# Side chain by side chain: a minibinder for YbgC

The target was the bacterial acyl-CoA thioesterase YbgC.

Target sequence: MRYAETDQMGVVYHSNYIIYFEIGRTEAMRSLGSAYARLEERGLVLAITEVGAKYHAPARYDDVLTVRTWLRELTKARLRFEYEIMCNGQRLCSGFTVLAFLDRAAGMRPVRCPDDVEKLMLPTVEPK

Starting binder sequence: SFEMEFKLRGSPALAAFKAHSDEIEELQLEVRRGPDRPRKVRRVVEHDGRRYRVVVEKRIEGDRIIIRVEIEDEDGEEFEMVFFYRRR

The two are predicted to dock like this:
């Protein structure tokens, strides 16, 4: 079924924005210096536990989009990122993701954010 | 405030491929981590029996490093992404 690939109700646009959120989050994590590398060295992964989006205006695929990403919350249990997708200064979509730290070697068991990773990331947190 | 911006254009399917391709991410990171000088790398990536041409280009503009990632599939569908970083 290709129902999700229609332009009906913006379904295709919804999934596309989540992909753009993921790209923005990945680049934000890498811009935090060695924090992301330290997670990988420990065999830890980040997994989405919650995602949401609001769609303010339609987008065309040929448009040049700007994706803005913020780290809004960091606890021992989770990260919260927020996003805005812009085109020509206009906000098209805003949204968020919440992620947990999982241990790959322990069957994707939830774990606490390591102290060294937390120390690197906390200065970049910008609560709303 | 912490803000990460990039500009993108093109196929949503190729955007999804880029977002989930370890090979493209590793190439992008390799080019980004290298010396602060212009560099351009071309790679053919095969996935599920299809070929993708990937170009990653680093440019230096004043106090900024610009990384452009370009992906093209066999059908000519194209996806482009440009990241902006400050020089260290």
């Amino acid at each position: 079924m290709r129902y999700a690939e229609t332009d009906q109700m913006g379904v295709v646009y919804h999934s596309n924005y989540i992909i753009y959120f993921e790209i923005g989050r990945t680049e934000a994590m890498r811009s935090l210096g060695s924090a992301y590398a330290r997670l990988e060295e420990r065999g830890l992964v980040l997994a989405i536990t919650e995602v949401g989006a609001k769609y303010h205006a339609p987008a065309r695929y040929d448009d040049v989009l700007t994706v803005r990403t913020w780290l809004r919350e960091l606890t021992k249990a989770r990260l919260r990122f927020e996003y805005e997708i812009m085109c020509n200064g206009q906000r098209l979509c805003s949204g968020f993701t919440v992620l947990a730290f999982l241990d790959r070697a322990a069957g994707m068991r939830p774990v606490r954010c390591p102290d060294d990773v937390e120390k690197l990331m906390l200065p970049t947190v910008e609560p709303k | 405030s912490f803000e990460m911006e990039f500009k993108l254009r093109g196929s949503p399917a190729l955007a999804a491929f880029k977002a989930h391709s370890d090979e493209i991410e590793e190439l992008q990171l390799e080019v980004r981590r290298g010396p602060d000088r212009p560099r351009k790398v071309r790679r053919v990536v095969e996935h599920d029996g299809r070929r993708y041409r990937v170009v990653v280009e680093k440019r230096i503009e004043g106090d900024r490093i610009i990384i452009r990632v370009e992906i093209e599939d066999e059908d000519g569908e194209e996806f482009e992404m440009v990241f902006f970083y400050r020089r260290r």

Every structure described here, and every rise, fall or lack of change in binding, was computed rather than measured.

## The binder's first strand and its flanking loops

The first variant was Phe2Leu/Phe6Trp/Phe83Asn. In the starting binder, loop residue Phe2 lay against the target's Ala28, Leu32 and Thr124, first-strand Phe6 against its Ile23, Gly24 and Val67, and fifth-strand Phe83 against its Glu27. Computed binding went down sharply, and the binder could not be placed reliably. Tryptophan may have crowded its site, though two other rings were lost simultaneously.

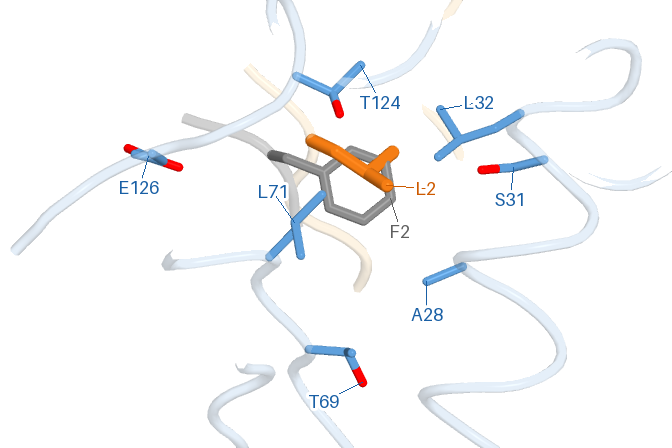
Phe2Leu, with the old side chain gray, the new one orange, and target residues including Ala28, Leu32 and Thr124 blue. Each close-up shows one of several predicted models, with close polar atoms joined by dashes; the description keeps to bonds found in a majority of the models.

Phe2Tyr/Arg9Glu added a hydroxyl to the binder's Phe2 and reversed the charge of Arg9, which touched target Val64. Predicted affinity decreased greatly, leaving no dependable structure. The glutamate may have been repelled by the target's nearby Asp62 and Asp63, but the tyrosine could also have contributed.

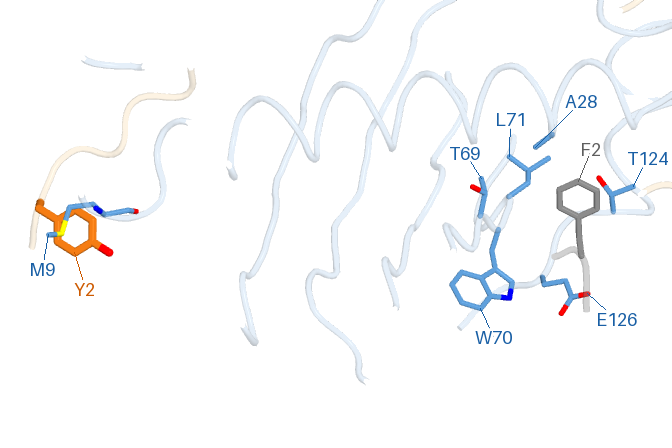
Phe2Tyr, shown with target Ala28, Trp70 and Thr124.

Glu5Lys/Phe6Ile changed two strand neighbors: Glu5, which lay across target Thr66 and Arg68, and Phe6, over target Gly24. The result was a large drop in computed binding and an uncertain placement. Lysine beside arginine would be repulsive, and isoleucine might fill the ring's space poorly.

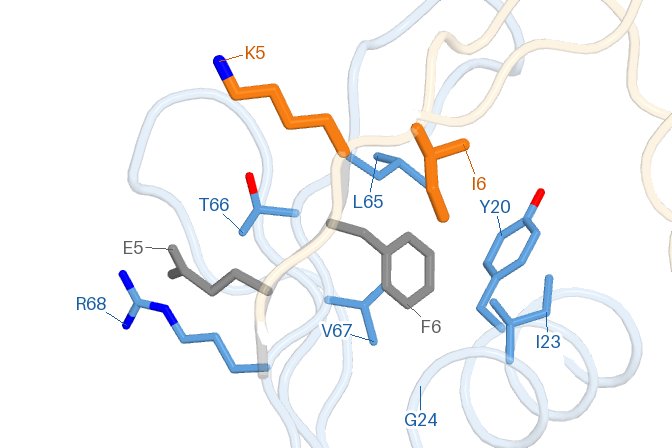
Glu5Lys and Phe6Ile with target Ile23, Gly24, Thr66 and Arg68.

In Ser1Glu/Gly10Arg, both substitutions fell in loops. Binder Ser1 had touched target Glu126, while Gly10 made a backbone hydrogen bond with target Tyr61. Predicted affinity decreased steeply, and no clear complex emerged. Plausible causes were two acids meeting and a bulky side chain intruding where glycine had none.

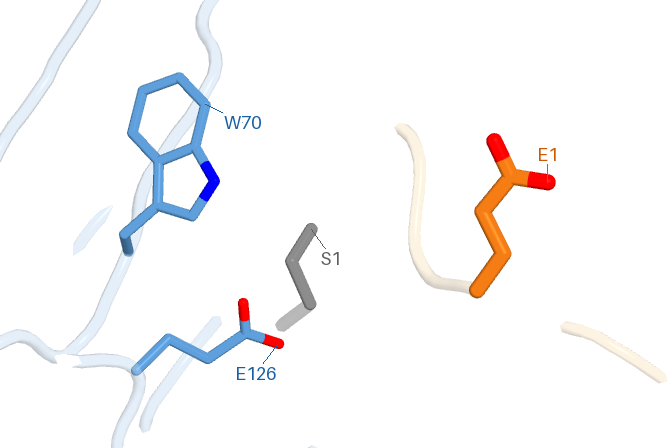
Ser1Glu with target Trp70 and Glu126.

Phe6Asp/Ala15Leu replaced the ring beside target Ile23 and Val67 and enlarged a first-helix alanine that only grazed target Ile19, Tyr20 and Ile23. Computed binding went far down, with no trustworthy arrangement of the chains. Burying a carboxylate among nonpolar groups is costly, which may explain part of the loss.

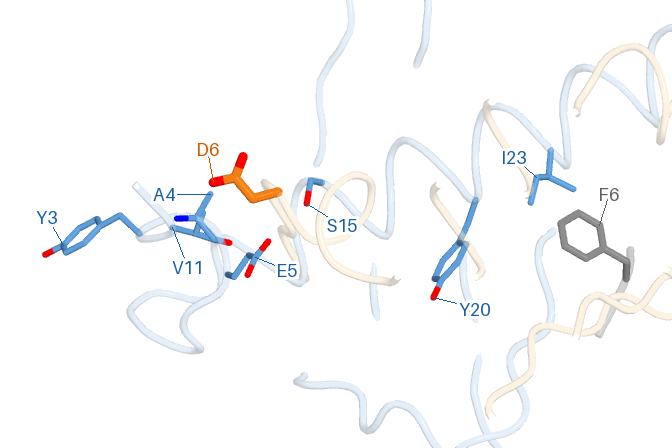
Phe6Asp with target residues including Tyr20 and Ile23.

Met4Ile/Phe6Asn/Gly10Leu altered that same ring, the glycine bonded to target Tyr61, and strand residue Met4, which rested on target Glu27 and Ala28. A large decrease in predicted affinity followed, and the binder's position was unresolved. All three original residues made backbone hydrogen bonds to the target, so the pairing of the strands may have suffered.

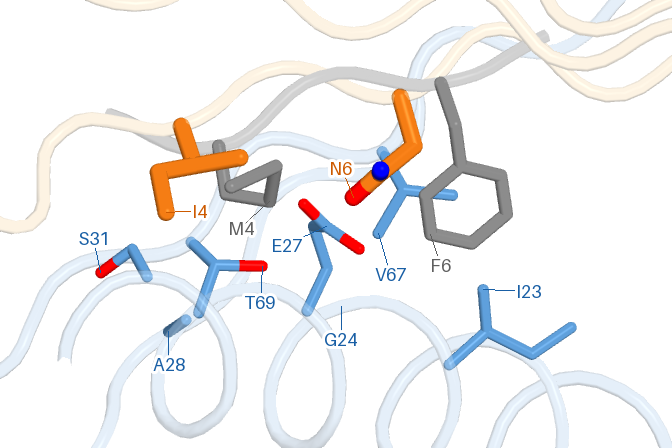
Met4Ile and Phe6Asn with target Ile23, Glu27, Ala28 and Val67.

Glu5Val removed the binder acid lying over target Thr66 and Arg68. Computed binding went down. Valine kept the Thr66 contact but lost Arg68, and contacts shifted around the binder's N-terminus. Although valine generally suits strands, a longer, negative side chain probably matched the arginine better.

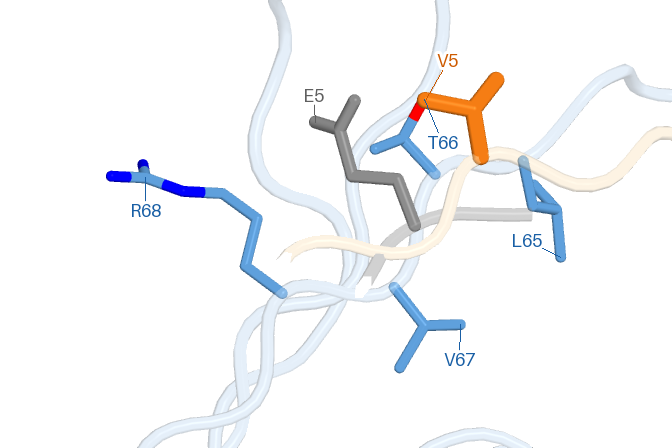
Glu5Val with target Thr66 and Arg68.

## Facing the target's helix

The starting design was still the running best for Pro12Met/Phe83His. Pro12, in the binder's first helix, touched target Asn16 and Tyr61, and Phe83 covered target Glu27. Predicted affinity decreased. Methionine reached target Asn16, Ile19 and Tyr20 but left Tyr61. Histidine hardly met Glu27, which also lost its hydrogen bond from binder Tyr85. Either site could have accounted for the decline.

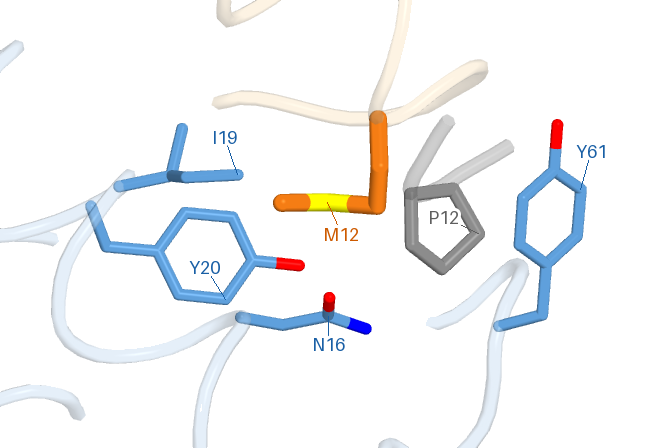
Pro12Met with target Asn16, Ile19, Tyr20 and Tyr61.

Met4Val/Leu8Val/Asp63Asn shortened Met4, on target Glu27 and Ala28, and Leu8, on target Tyr20 and Leu65. It also neutralized the binder's Asp63, a loop residue without lasting target contact. Computed binding was essentially unchanged, and the variant was not kept. Both valines preserved the packing partners and backbone hydrogen bonds, suggesting that smaller nonpolar side chains sufficed.

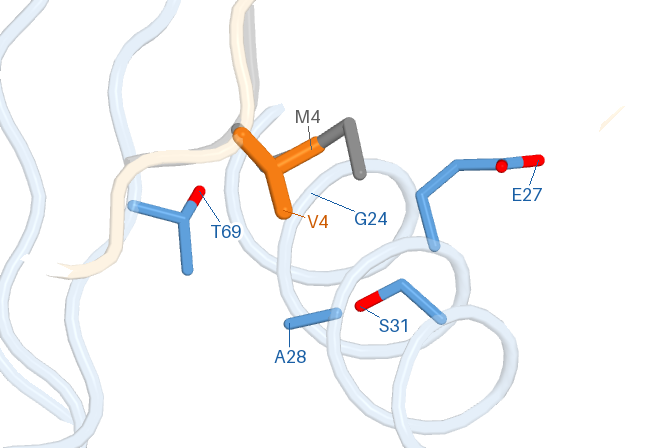
Met4Val with target Glu27, Ala28 and Thr69.

Lys18Arg/Ala19Leu changed the binder's first helix, where Lys18 skimmed target Ile23 and Glu27 and Ala19 sat on Ile23. Predicted affinity increased, making this the running best. Leucine spanned target Glu22 and Ile23, while arginine came near the like-charged target Arg30. Elsewhere, binder Lys7 gained a hydrogen bond to target Thr66, and binder His20 lost one to Glu22. Leucine's broader coverage was a plausible benefit, though it was not tested alone.

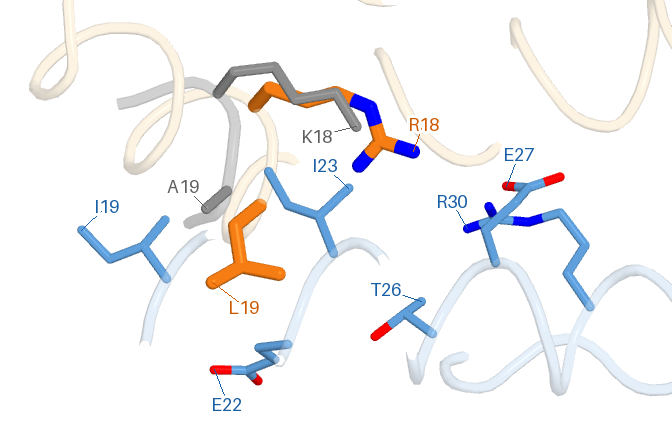
Lys18Arg and Ala19Leu with target Glu22, Ile23, Glu27 and Arg30.

## The two ends of the paired strands

Phe2Gln/Gly10Ile/Phe83Arg replaced the ring on target Ala28 and Thr124, the glycine bonded to target Tyr61, and the ring on target Glu27. Computed binding went down heavily, and no reliable binding mode remained. Lost nonpolar packing, a strained loop or both might have been responsible.

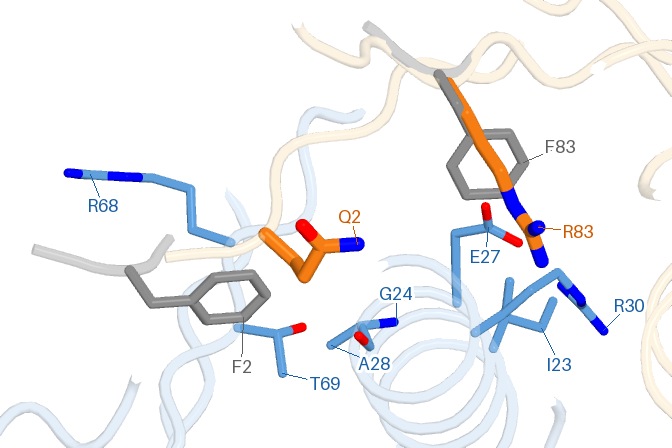
Phe2Gln and Phe83Arg with target Ile23, Glu27, Ala28 and Arg30.

Pro12Phe put an aromatic ring where the binder's proline met target Asn16 and Tyr61. Predicted affinity decreased relative to the running best. Phenylalanine touched target Ile19 instead, and binder Arg9 lost contact with target Asp62. Like methionine earlier, the larger residue left Tyr61, suggesting that compact proline fitted this corner better.

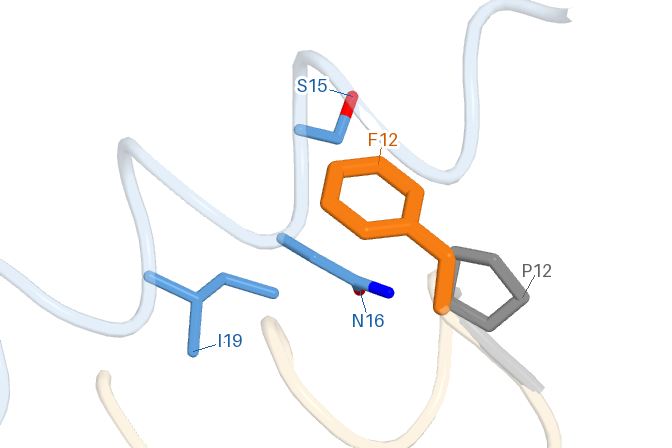
Pro12Phe with target Ser15, Asn16 and Ile19.

Gly10Ile, on its own, changed the loop residue whose backbone bonded to target Tyr61. That was enough to send computed binding far down, with no convincing placement. Glycine can adopt backbone angles and occupy tight spaces that branched isoleucine cannot, and the loop probably depended on one of those abilities.

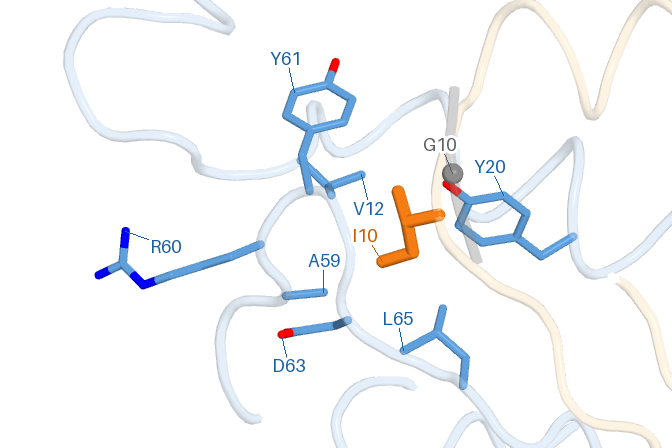
Gly10Ile with target Tyr20, Tyr61 and Asp63.

Phe2Pro removed a ring that lay on target Ala28 and Thr124, at a residue whose backbone hydrogen-bonded to target Glu126. Computed binding went up, and the substitution joined the running best. Proline settled against target Arg68 and Trp70. Binder Glu3 gave up its Arg68 salt bridge and Trp70 contact, but gained packing with target Ala28 and a backbone hydrogen bond with target Thr69. The rearrangement seems to have extended the strand pairing.

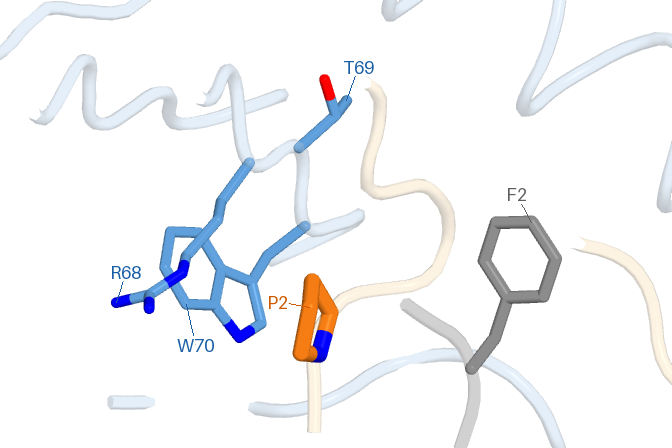
Phe2Pro with target Arg68, Thr69 and Trp70.

## The binder's helices and the neighboring strands

Leu19Phe/Tyr85Leu enlarged the leucine on target Glu22 and Ile23 and removed a fifth-strand tyrosine hydrogen-bonded to target Glu27. Predicted affinity decreased sharply. The binder docked differently, with Phe19 making no consistent contact and Leu85 lying on target Leu32 and Thr124. Crowding by the ring or loss of the hydrogen bond may have displaced it.

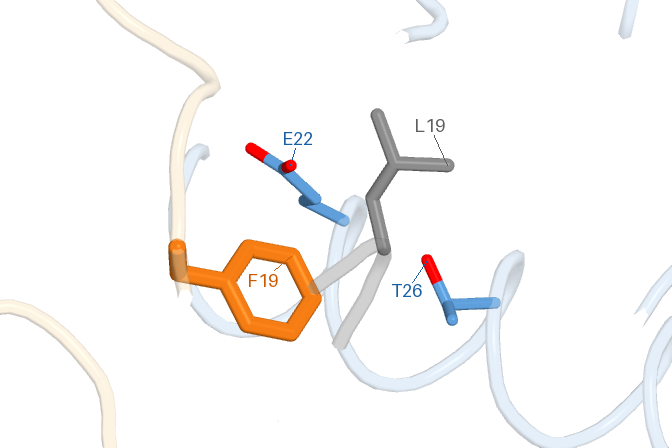
Leu19Phe with target Glu22 and Thr26.

Ala15Ser/Leu19Ile/Glu77Asp involved Ala15, by then against target Tyr20; Leu19, on target Glu22 and Ile23; and fifth-strand Glu77, which just brushed target Tyr61. Computed binding went down by a wide margin, and the complex was poorly defined. Serine and isoleucine favor helices less than alanine and leucine, offering one possible explanation.

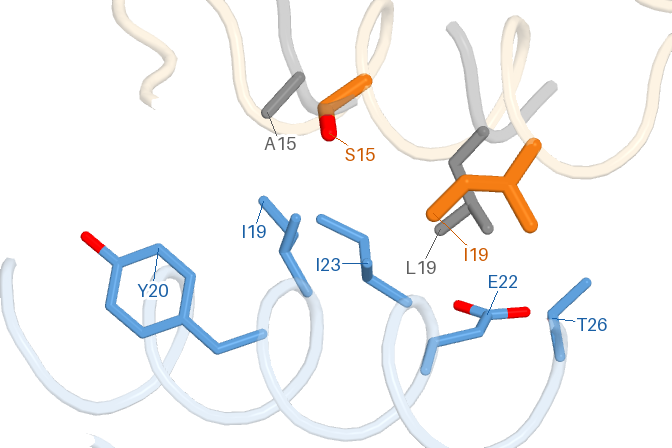
Ala15Ser and Leu19Ile with target Tyr20, Glu22 and Ile23.

Arg18Lys/Leu29Glu/Phe79Leu restored lysine where binder Arg18 formed a salt bridge with target Glu27 but also approached target Arg30. Second-helix Leu29 had leaned on Arg30, and fifth-strand Phe79 had no regular target partner. Predicted affinity increased, and all three substitutions were carried forward. Lys18 only grazed Glu27 and no longer crowded Arg30, while binder Phe6 gained contact with target Tyr20. Reduced repulsion may have helped, but binder Glu25 and Glu29 now lay near the acidic Glu27, so the contacts did not fully explain the gain.

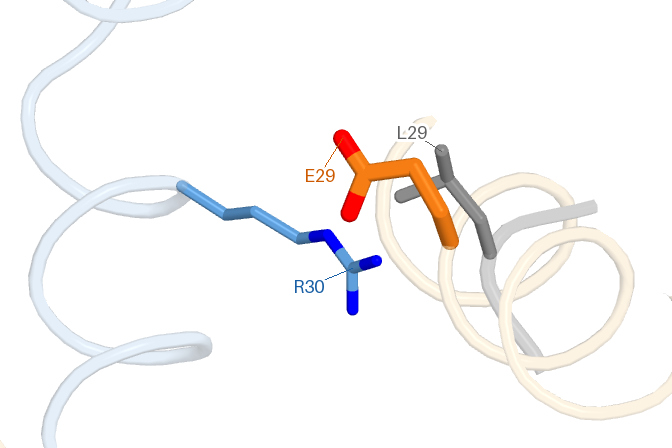
Leu29Glu with target Arg30.

Glu5Phe/Leu8Arg/Phe83Asp replaced the acid salt-bridged to target Arg68, the leucine on target Tyr20 and Leu65, and the ring on target Ile23 and Glu27. Computed binding went down drastically, leaving no credible complex. Losing the salt bridge, burying arginine and putting aspartate beside Glu27 could each have hurt.

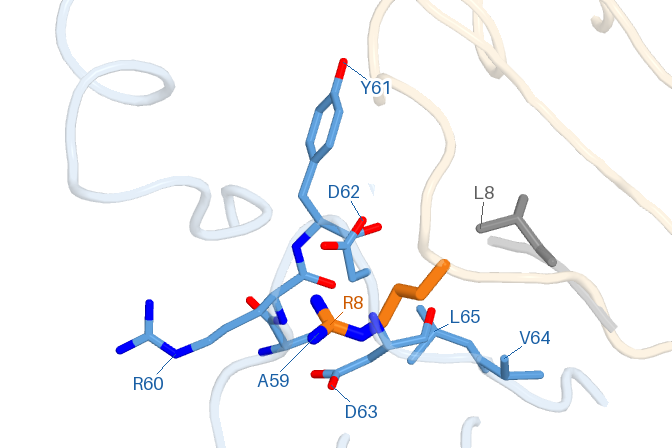
Leu8Arg with target Tyr61, Asp63 and Leu65.

## The whole interface

The best design overall carried Phe2Pro/Ala19Leu/Leu29Glu/Phe79Leu, and its predicted affinity was far above that of the start.

Final binder sequence: SPEMEFKLRGSPALAAFKLHSDEIEELQEEVRRGPDRPRKVRRVVEHDGRRYRVVVEKRIEGDRIIIRVEIEDEDGEELEMVFFYRRR

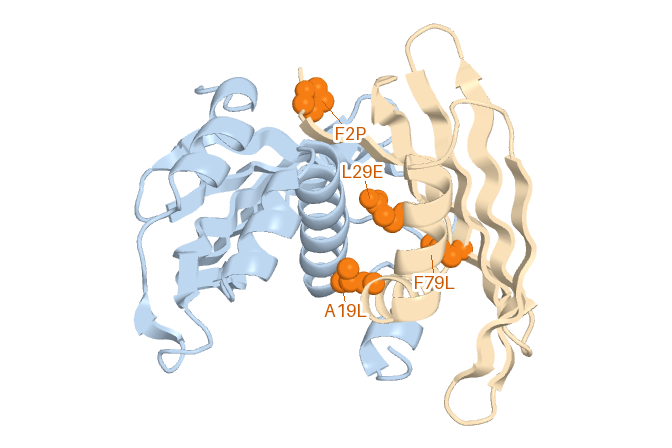
The final complex, with the target pale blue, the binder pale orange, and side chains that differ from the start as orange spheres.

The predictions favored a binder strand paired with the target, using backbone hydrogen bonds from binder positions 3, 4, 6 and 8 to target Thr69, Val67 and Leu65. Along that strand, they favored nonpolar residues at 4 and 8, where valine was tolerated, and glutamate at 5 opposite target Arg68. Phenylalanine appeared to suit position 6, although it was never changed alone. At the binder strand's ends, the clearest preferences were proline at 2, glycine at 10 and proline at 12.

Against the target's helix, the favored binder placed Leu19 on Glu22 and Ile23, Phe83 on Ile23 and Glu27, a Tyr85 hydrogen bond on Glu27, and a Glu25 salt bridge on Arg30. Their individual contributions were not isolated.

The predictions argued against bulk at binder positions 10 and 12 and against losing the acid at 5. More tentatively, since the evidence came from combined substitutions, they also disfavored polar or charged side chains at 6, 8 and 83.